An antibody Fv against an arsenate reductase family protein

Target, an arsenate reductase family protein: MTPLFLQYPACSTCQKAKKWLIENNIEYTNRLIVEDNPTVEELKAWIPRSGLPIKKFFNTSGLVYKELKLSEKLPSMTEEEQIALLATNGKLVKRPLVVTDSFVLVGFKPDEWEKLK

Starting Fv, with its heavy chain (HC) and light chain (LC) each numbered sequentially: VH: DVQLQESGPSLVKPSQTLSLTCSVTGDSIRYRINSWIRKFPGNRLEYMGYVIVAGLTAYNPSLKSRISITRDTSKNQYYLDLNSVTTEDTATYYCANQNLKYWGQGTLVTVSA VL: DIVLTQSPATLSVTPGNSVSLSCRASQSVELQLHWYQQKSHESPRLLIKAVSKLMSGIPSRFSGSGSGTDFTLSINSVETEDFGMYFCQQDYNNSSTFGGGTKLEIK

Backbone model:
């Protein structure tokens, strides 16, 4: 499976990640994380595949996250509710994401992204 | 088919609370963004706010002290309460959900002595 | 708060001609700008999502373009059923706003 790269073009971190992929000759399928946001079914598969807690999938610095006061609210929500919330608005989802058959990378961390080589 | 319908009074006296119900059929509101919008005379639209999963809300800052949006997922309904109305709150009120993809027919509410 | 300014306020057109409607945002809304049509005595109808995504059932003569702060709705070869109000809406943050609207009327 060609890696799926979910990103937002105006985001500087996503631009750095895209540059890194190109410089390292990594083929990928591009997906706009806000316009073509992750579905409930995708998140149910991707979160366990990342090995990370669901909180890492939230864009905690984002305006939507802050306005809904999610730092206070998430602890009282079930995982099903948190996944549903992530699926309502791509602005809530941490970007960039890379999805492969075997792992999911959350945010751009070059040392962790070495797995793509 | 997703259908939304507003219900409530068409006439409210100044200083009272305007209360409206949005009844939704064909889809569950539980994990949707459920919004209220109003249209003033003169064709100006105002986004009022929404309620989503876990009862989380966001409100138009201009209404924040007066507005409450709540829901009852067992009835598949969500609600608008607007306190302390004046004649300037006379408008057609719409419920809409799923990022304003589906709209109710709207209900005219007149605020008059 | 993000102000959306639509121009012109009224646009008179003869059916068959093409028009463009402008929406300008007071700050960048990235791609989070949507277009609605509202005909007399009807509810608003979502035409275009996220600048350029035409909704199912909307005629292909409608198109959208722009990014950031400047956005355009284009109608190629206006038909009589297209007359009415057109609104832009942003949902960049939780405090969504609408533009003041453009009335498209027969010349």

All structures were predicted, and each outcome came from comparing computed ratings of the interface, with nothing measured.

Trial 1. LC Gln32, which lay against target Lys91, was mutated to Ile. The variant scored below the parent sequence and was dropped. Ile32 touched target Val34 instead of Lys91, suggesting that a purely hydrocarbon side chain was a poor partner for this lysine.

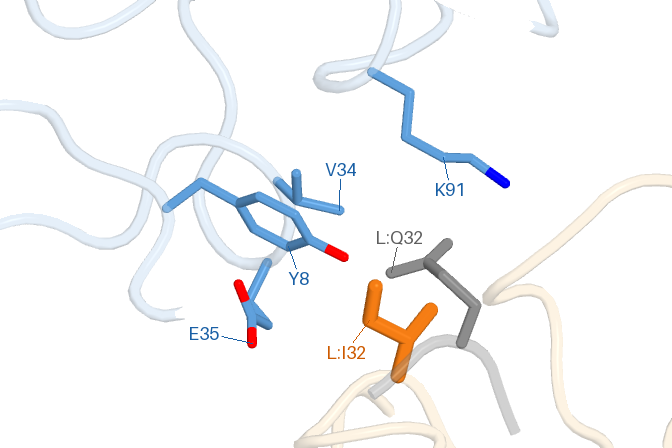
LC Gln32 to Ile, with the old side chain gray, the new one orange, and target Tyr8, Val34, Glu35 and Lys91 blue. Only one of the repeated predictions is pictured each time, with dashes for its possible hydrogen bonds; the description keeps to bonds found in a majority of the models.

Trial 2. LC Asn94, in contact with target Glu67, was changed to Phe. Predicted stability was essentially unchanged, and the mutation was not kept. Phe94 met the same glutamate, so the larger ring apparently found nothing more to grip.

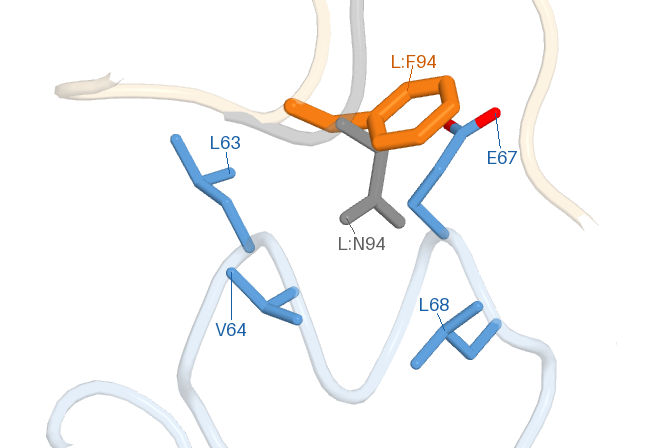
LC Asn94 to Phe, with target Leu63, Val64, Glu67 and Leu68.

Trial 3. The mutations were HC Tyr31 to Leu, LC Leu31 to Ile and LC Ala50 to His. HC Tyr31 had hydrogen-bonded to target Glu80 and touched Glu81 and Ala84. Both LC residues had contacted target Glu35, and Leu31 had a backbone hydrogen bond with target Tyr8. The variant scored about level with the parent sequence, which was retained. HC Leu31 kept only target Ala84, and the Tyr8 bond disappeared. New contacts may have compensated: both LC replacements reached target Val34, and HC Arg30 formed a salt bridge with target Glu80.

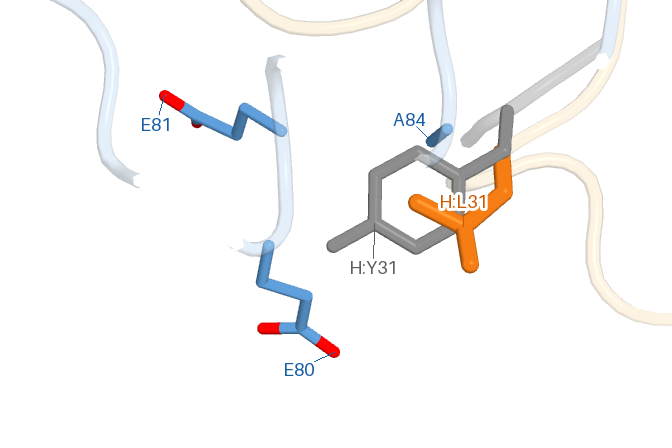
HC Tyr31 to Leu, with target Glu80, Glu81 and Ala84.

Trial 4. HC Tyr50 to Phe, HC Leu56 to Arg and LC Tyr92 to Phe were combined. On the target, the first position had touched Leu68, the second Lys73 and Leu85, and the third, faintly, Leu63 and Lys91. This variant scored far below the parent sequence and was discarded. It could not be placed reliably on the target, leaving its contacts unknown. Arginine near target Lys73 might have caused repulsion, but no mutation was isolated.

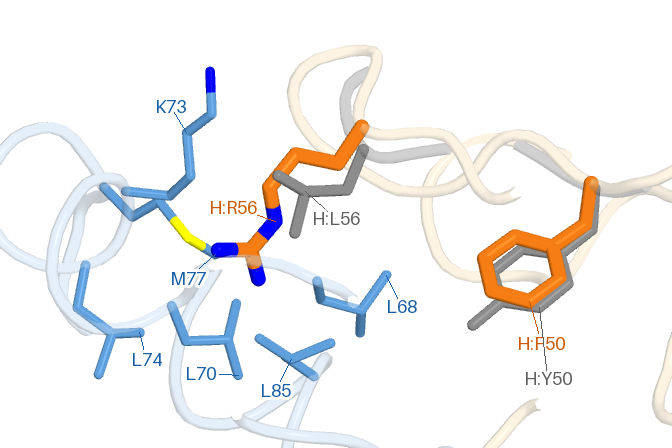
HC Leu56 to Arg and Tyr50 to Phe, overlaid on the parent's pose, with target Leu68, Lys73, Met77 and Leu85.

Trial 5. LC Asn93 to Ser was paired with LC Asn94 to Ile. The former asparagine had grazed target Leu63, and the latter had rested on target Glu67. No clear change in stability was predicted, and neither mutation was kept. Ser93 made no lasting contact, while Ile94 still met Glu67, again suggesting a tolerant position.

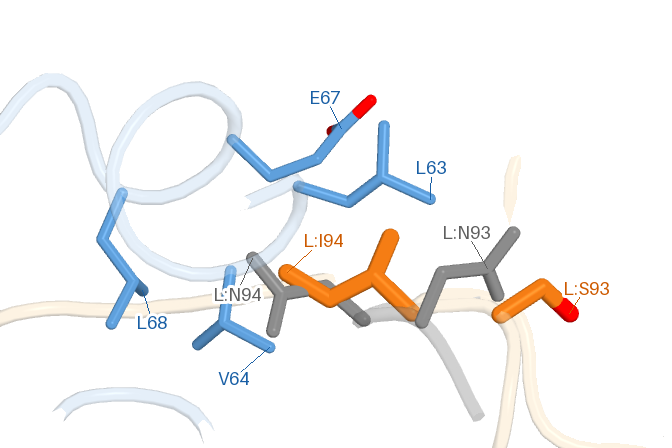
LC Asn93 to Ser and Asn94 to Ile, with target Leu63, Val64, Glu67 and Leu68.

Trial 6. This trial changed HC Tyr50 to Met, LC Gln32 to Trp and LC Asn93 to Asp. The old residues had touched target Leu68, Lys91 and, lightly, Leu63, respectively. The set was predicted to destabilize the complex and was dropped. Trp32 contacted target Val34 and Lys91, but Met50 had no steady partner and HC Leu56 lost target Leu85. Thinner hydrophobic packing may have contributed, as may the like charges where Asp93 brushed target Glu67.

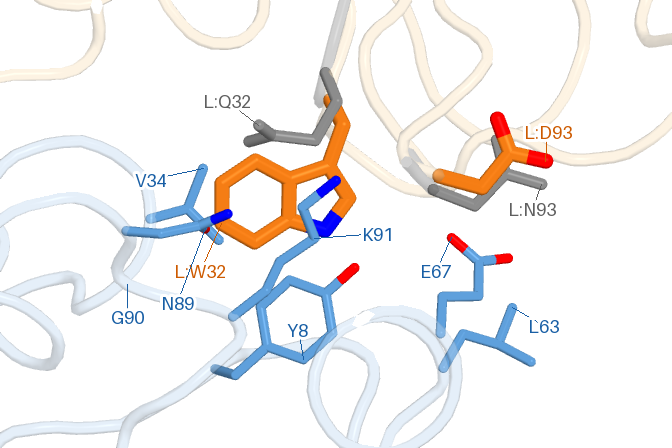
LC Gln32 to Trp and Asn93 to Asp, with target Val34, Leu63, Glu67 and Lys91.

Trial 7. HC Arg30 to Tyr, LC Asn94 to Phe and LC Ser96 to Asp were made together. Only Asn94 had held a steady contact, with target Glu67. The variant scored above the parent sequence and replaced it. Tyr30 grazed target Glu81 and Ala84, Phe94 stayed on Glu67, and Asp96 had no regular partner. HC Tyr31 exchanged target Glu80 for Val40, and HC Val53 gained target Ala84. This nonpolar packing may explain the gain, since Phe94 alone had been neutral.

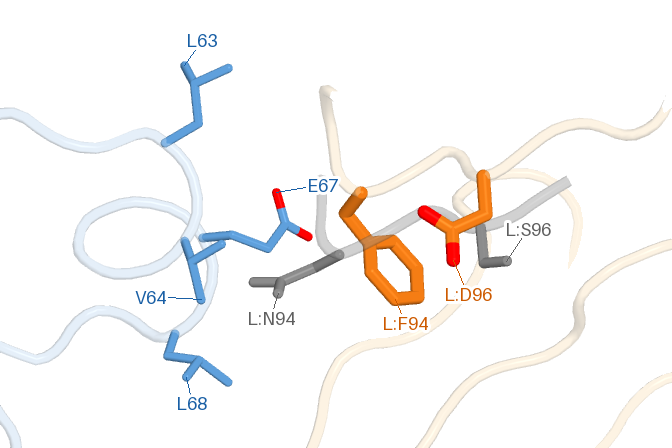
LC Asn94 to Phe and Ser96 to Asp, with target Leu63, Val64, Glu67 and Leu68.

Trial 8. HC Tyr30, lightly touching target Glu81 and Ala84, was mutated to Trp, and HC Ala58, against target Glu67, to Leu. The pair scored below the parent sequence and was set aside. Trp30 lay against target Glu80, Glu81 and Ala84, and Leu58 added target Leu68. However, HC Tyr50 and Ile52 lost that leucine, and LC Asp91 lost its salt bridge to target Lys91. The added bulk seemed to displace more useful contacts.

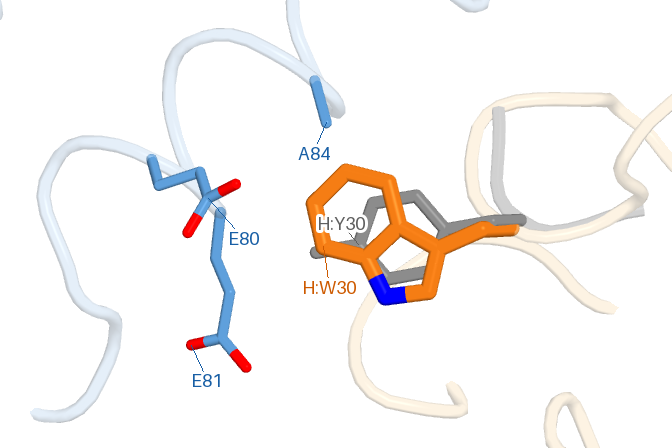
HC Tyr30 to Trp, with target Glu80, Glu81 and Ala84.

Trial 9. HC Tyr30 to Arg and HC Ala58 to Leu were combined with LC Gln32 to Glu. The HC residues started with the same contacts as in trial 8, while Gln32 had hydrogen-bonded to target Tyr8 and Lys91. The result was roughly a tie, so the parent sequence stood. Glu32 kept the Tyr8 bond and formed a salt bridge with Lys91. HC Tyr31 returned from target Val40 to Glu80, HC Val53 lost target Ala84, and LC Glu30 lost its bond to target Tyr8. Gains and losses plausibly cancelled.

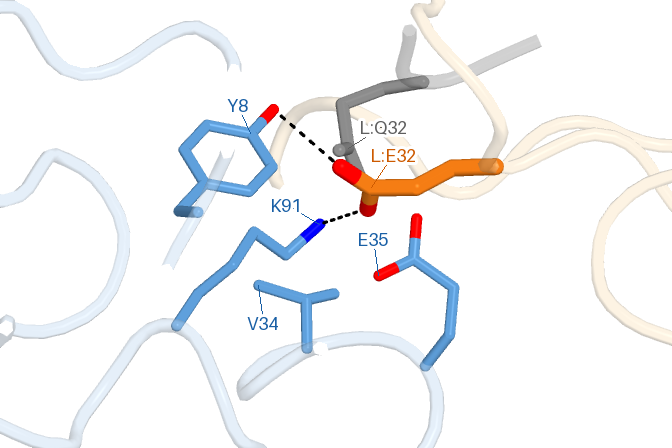
LC Gln32 to Glu, with target Tyr8, Val34, Glu35 and Lys91.

Trial 10. LC Tyr92, resting on target Leu63, was changed to Leu. The variant scored much like the parent sequence and was not adopted. Leu92 only skimmed target Leu63 and Lys91, and LC Lys49 lost its hydrogen bond to the target Glu35 backbone. Neither that bond nor the aromatic ring appeared essential.

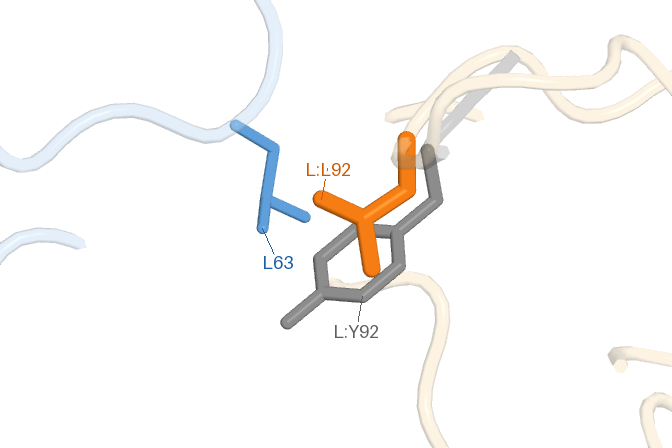
LC Tyr92 to Leu, with target Leu63.

Trial 11. HC Ala54, which touched target Met77, was mutated to Gly. The complex was predicted to be about as stable as before, and Ala54 stayed. Gly54 lost the contact, implying that the methyl group contributed little.

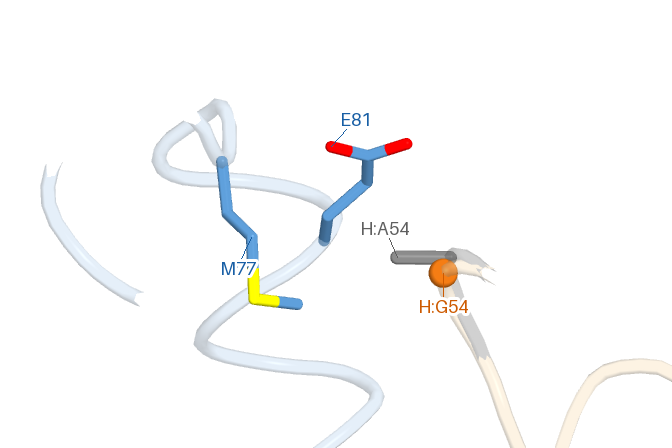
HC Ala54 to Gly, with target Met77 and Glu81.

Trial 12. LC Lys49 to Tyr, a framework mutation, accompanied LC Tyr92 to Asp. Lys49 had hydrogen-bonded to the target Glu35 backbone, and Tyr92 had contacted target Leu63. Together they were predicted to destabilize the complex, and both were rejected. Tyr49 made no steady contact, and Asp92 only brushed target Lys91. LC Asp91 lost its salt bridge, while HC Ile52 and Ala54 lost target Leu68 and Met77, respectively. Losses on both chains suggested a wider shift in fit.

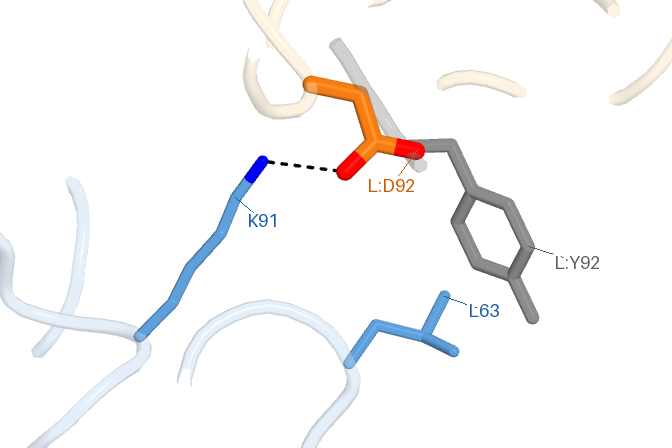
LC Tyr92 to Asp, with target Leu63 and Lys91.

Trial 13. HC Asn99, in the third heavy-chain binding loop and scarcely reaching target Thr88, was changed to His. This mutation was predicted to stabilize the complex and entered the parent sequence. His99 hydrogen-bonded to the Thr88 backbone and lay against target Asn89. The ring probably carried a polar group within bonding distance while adding contact surface.

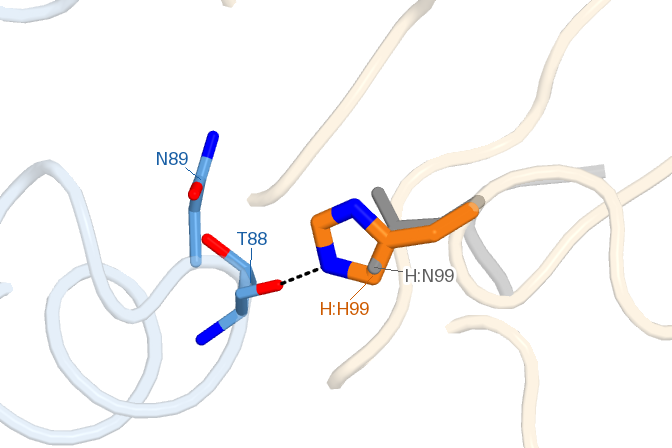
HC Asn99 to His, with target Thr88 and Asn89.

Trial 14. The mutations were HC Tyr30 to Thr, HC Ile52 to Leu and LC Gln32 to Glu. Tyr30 had contacted target Ala84, Ile52 target Leu68 and Leu85, and Gln32 target Lys91. Scoring below the parent sequence, the variant was dropped. Thr30 lost contact, Leu52 fitted loosely, and HC Tyr31 and Val53 lost target Val40 and Ala84, respectively. Glu32 bonded to target Tyr8 and formed a salt bridge with Lys91, but sat near the like-charged target Glu35. Looser packing, repulsion or both may have outweighed the bridge.

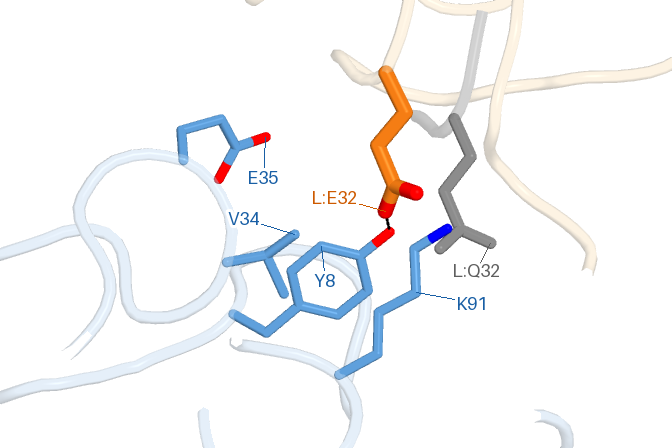
LC Gln32 to Glu, with target Tyr8, Val34, Glu35 and Lys91.

Trial 15. HC Ile33 to Gln was paired with HC Gly55 to Asn. Ile33 had lain against target Thr88 and Asn89, whereas Gly55 had no regular partner. The variant scored above the parent sequence, and both mutations were carried forward. Gln33 touched the same residues more lightly, and Asn55 made no steady contact. HC Ile52 moved from target Leu68 to Thr88, and LC Lys49 lost its bond to target Glu35. These contacts did not explain the gain.

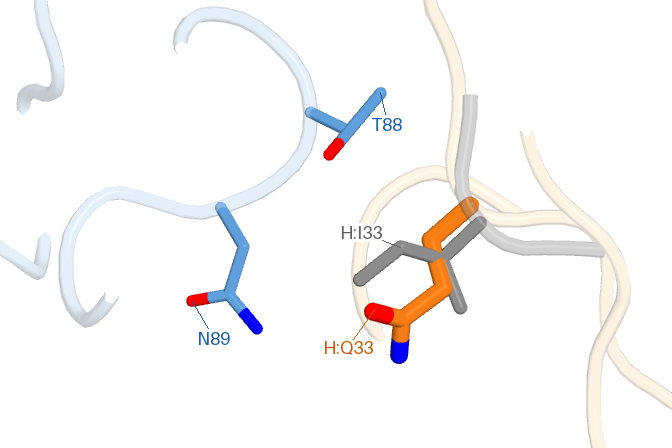
HC Ile33 to Gln, with target Thr88 and Asn89.

Trial 16. HC Leu56 to Asn was tested with LC Asp91 to Ser. Leu56 had rested on target Lys73 and Leu85, and Asp91 had held target Lys91 through a salt bridge and a backbone hydrogen bond. The prediction was a destabilized complex, so neither was kept. Asn56 hydrogen-bonded to Lys73 but gave up the packing, and Ser91 retained only the backbone bond. Losing the nonpolar surface, the charge pair or both probably accounted for the drop.

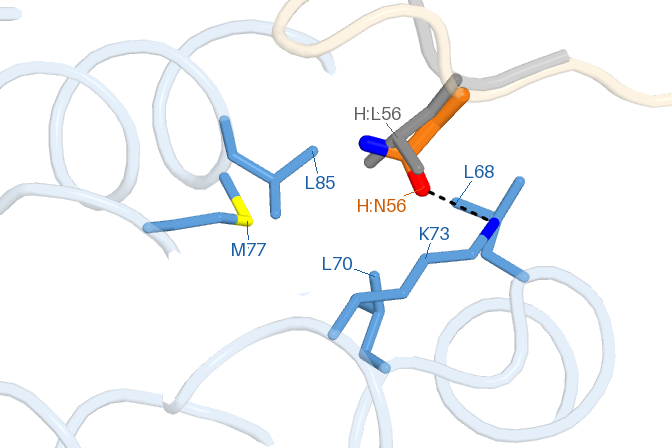
HC Leu56 to Asn, with target Leu68, Leu70, Lys73, Met77 and Leu85.

Trial 17. HC Tyr31 to Gln was combined with LC Glu30 to Trp. Tyr31 had contacted target Val40 and Ala84, while Glu30 had hydrogen-bonded to target Tyr8 and touched Ala10. The pair scored far below the parent sequence and was discarded. Gln31 merely grazed target Val40, Ala84 and Thr88, and Trp30 kept only Ala10. LC Gln32 also lost its bond to target Tyr8 and its packing against Lys91. Weakening two separate patches at once may explain the large effect.

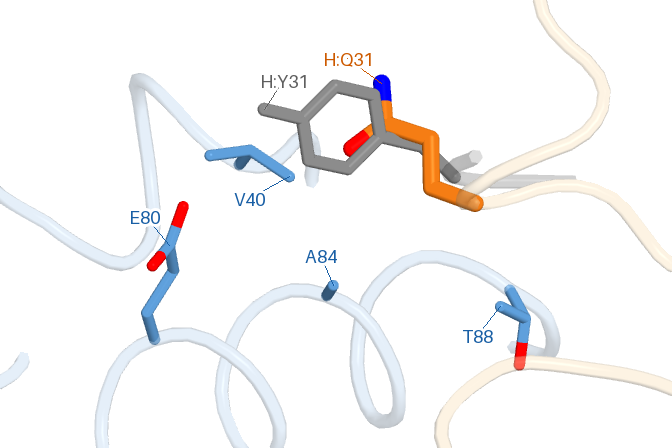
HC Tyr31 to Gln, with target Val40, Glu80, Ala84 and Thr88.

The best design came from trial 15 and scored far above the starting Fv, with a confidently predicted interface. It carried HC Arg30 to Tyr, Ile33 to Gln, Gly55 to Asn and Asn99 to His, plus LC Asn94 to Phe and Ser96 to Asp.

Final sequence: VH: DVQLQESGPSLVKPSQTLSLTCSVTGDSIYYRQNSWIRKFPGNRLEYMGYVIVANLTAYNPSLKSRISITRDTSKNQYYLDLNSVTTEDTATYYCANQHLKYWGQGTLVTVSA VL: DIVLTQSPATLSVTPGNSVSLSCRASQSVELQLHWYQQKSHESPRLLIKAVSKLMSGIPSRFSGSGSGTDFTLSINSVETEDFGMYFCQQDYNFSDTFGGGTKLEIK

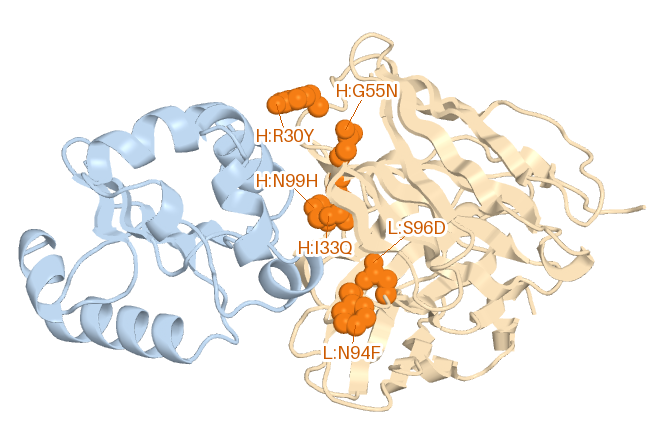
The final complex, with the target pale blue, the binder pale orange and the side chains that differ from the start as orange spheres.

Overall, the predictions favored a largely nonpolar HC surface against the target's helices: Tyr30 and Tyr31 over target Ala84 and Val40, Tyr50 on target Leu68, and Ile52, Val53 and Leu56 around target Leu85. At HC 99 they favored a side chain able to bond to the target Thr88 backbone, and His there was the only gain traced to a single mutation. On the LC they favored polar partners, with Glu30 and Gln32 bonding to target Tyr8, and Gln32 and an acidic residue at LC 91 holding target Lys91. LC 94 accepted Asn, Ile or Phe, LC 92 tolerated Leu, and HC 54 tolerated Gly.

The predictions disfavored Ile at LC 32. Less certainly, because the mutations came in groups, they also argued against charged or polar residues at HC 56, Gln at HC 31, Trp at HC 30, LC 30 or LC 32, and changes that broke the salt bridge between LC Asp91 and target Lys91.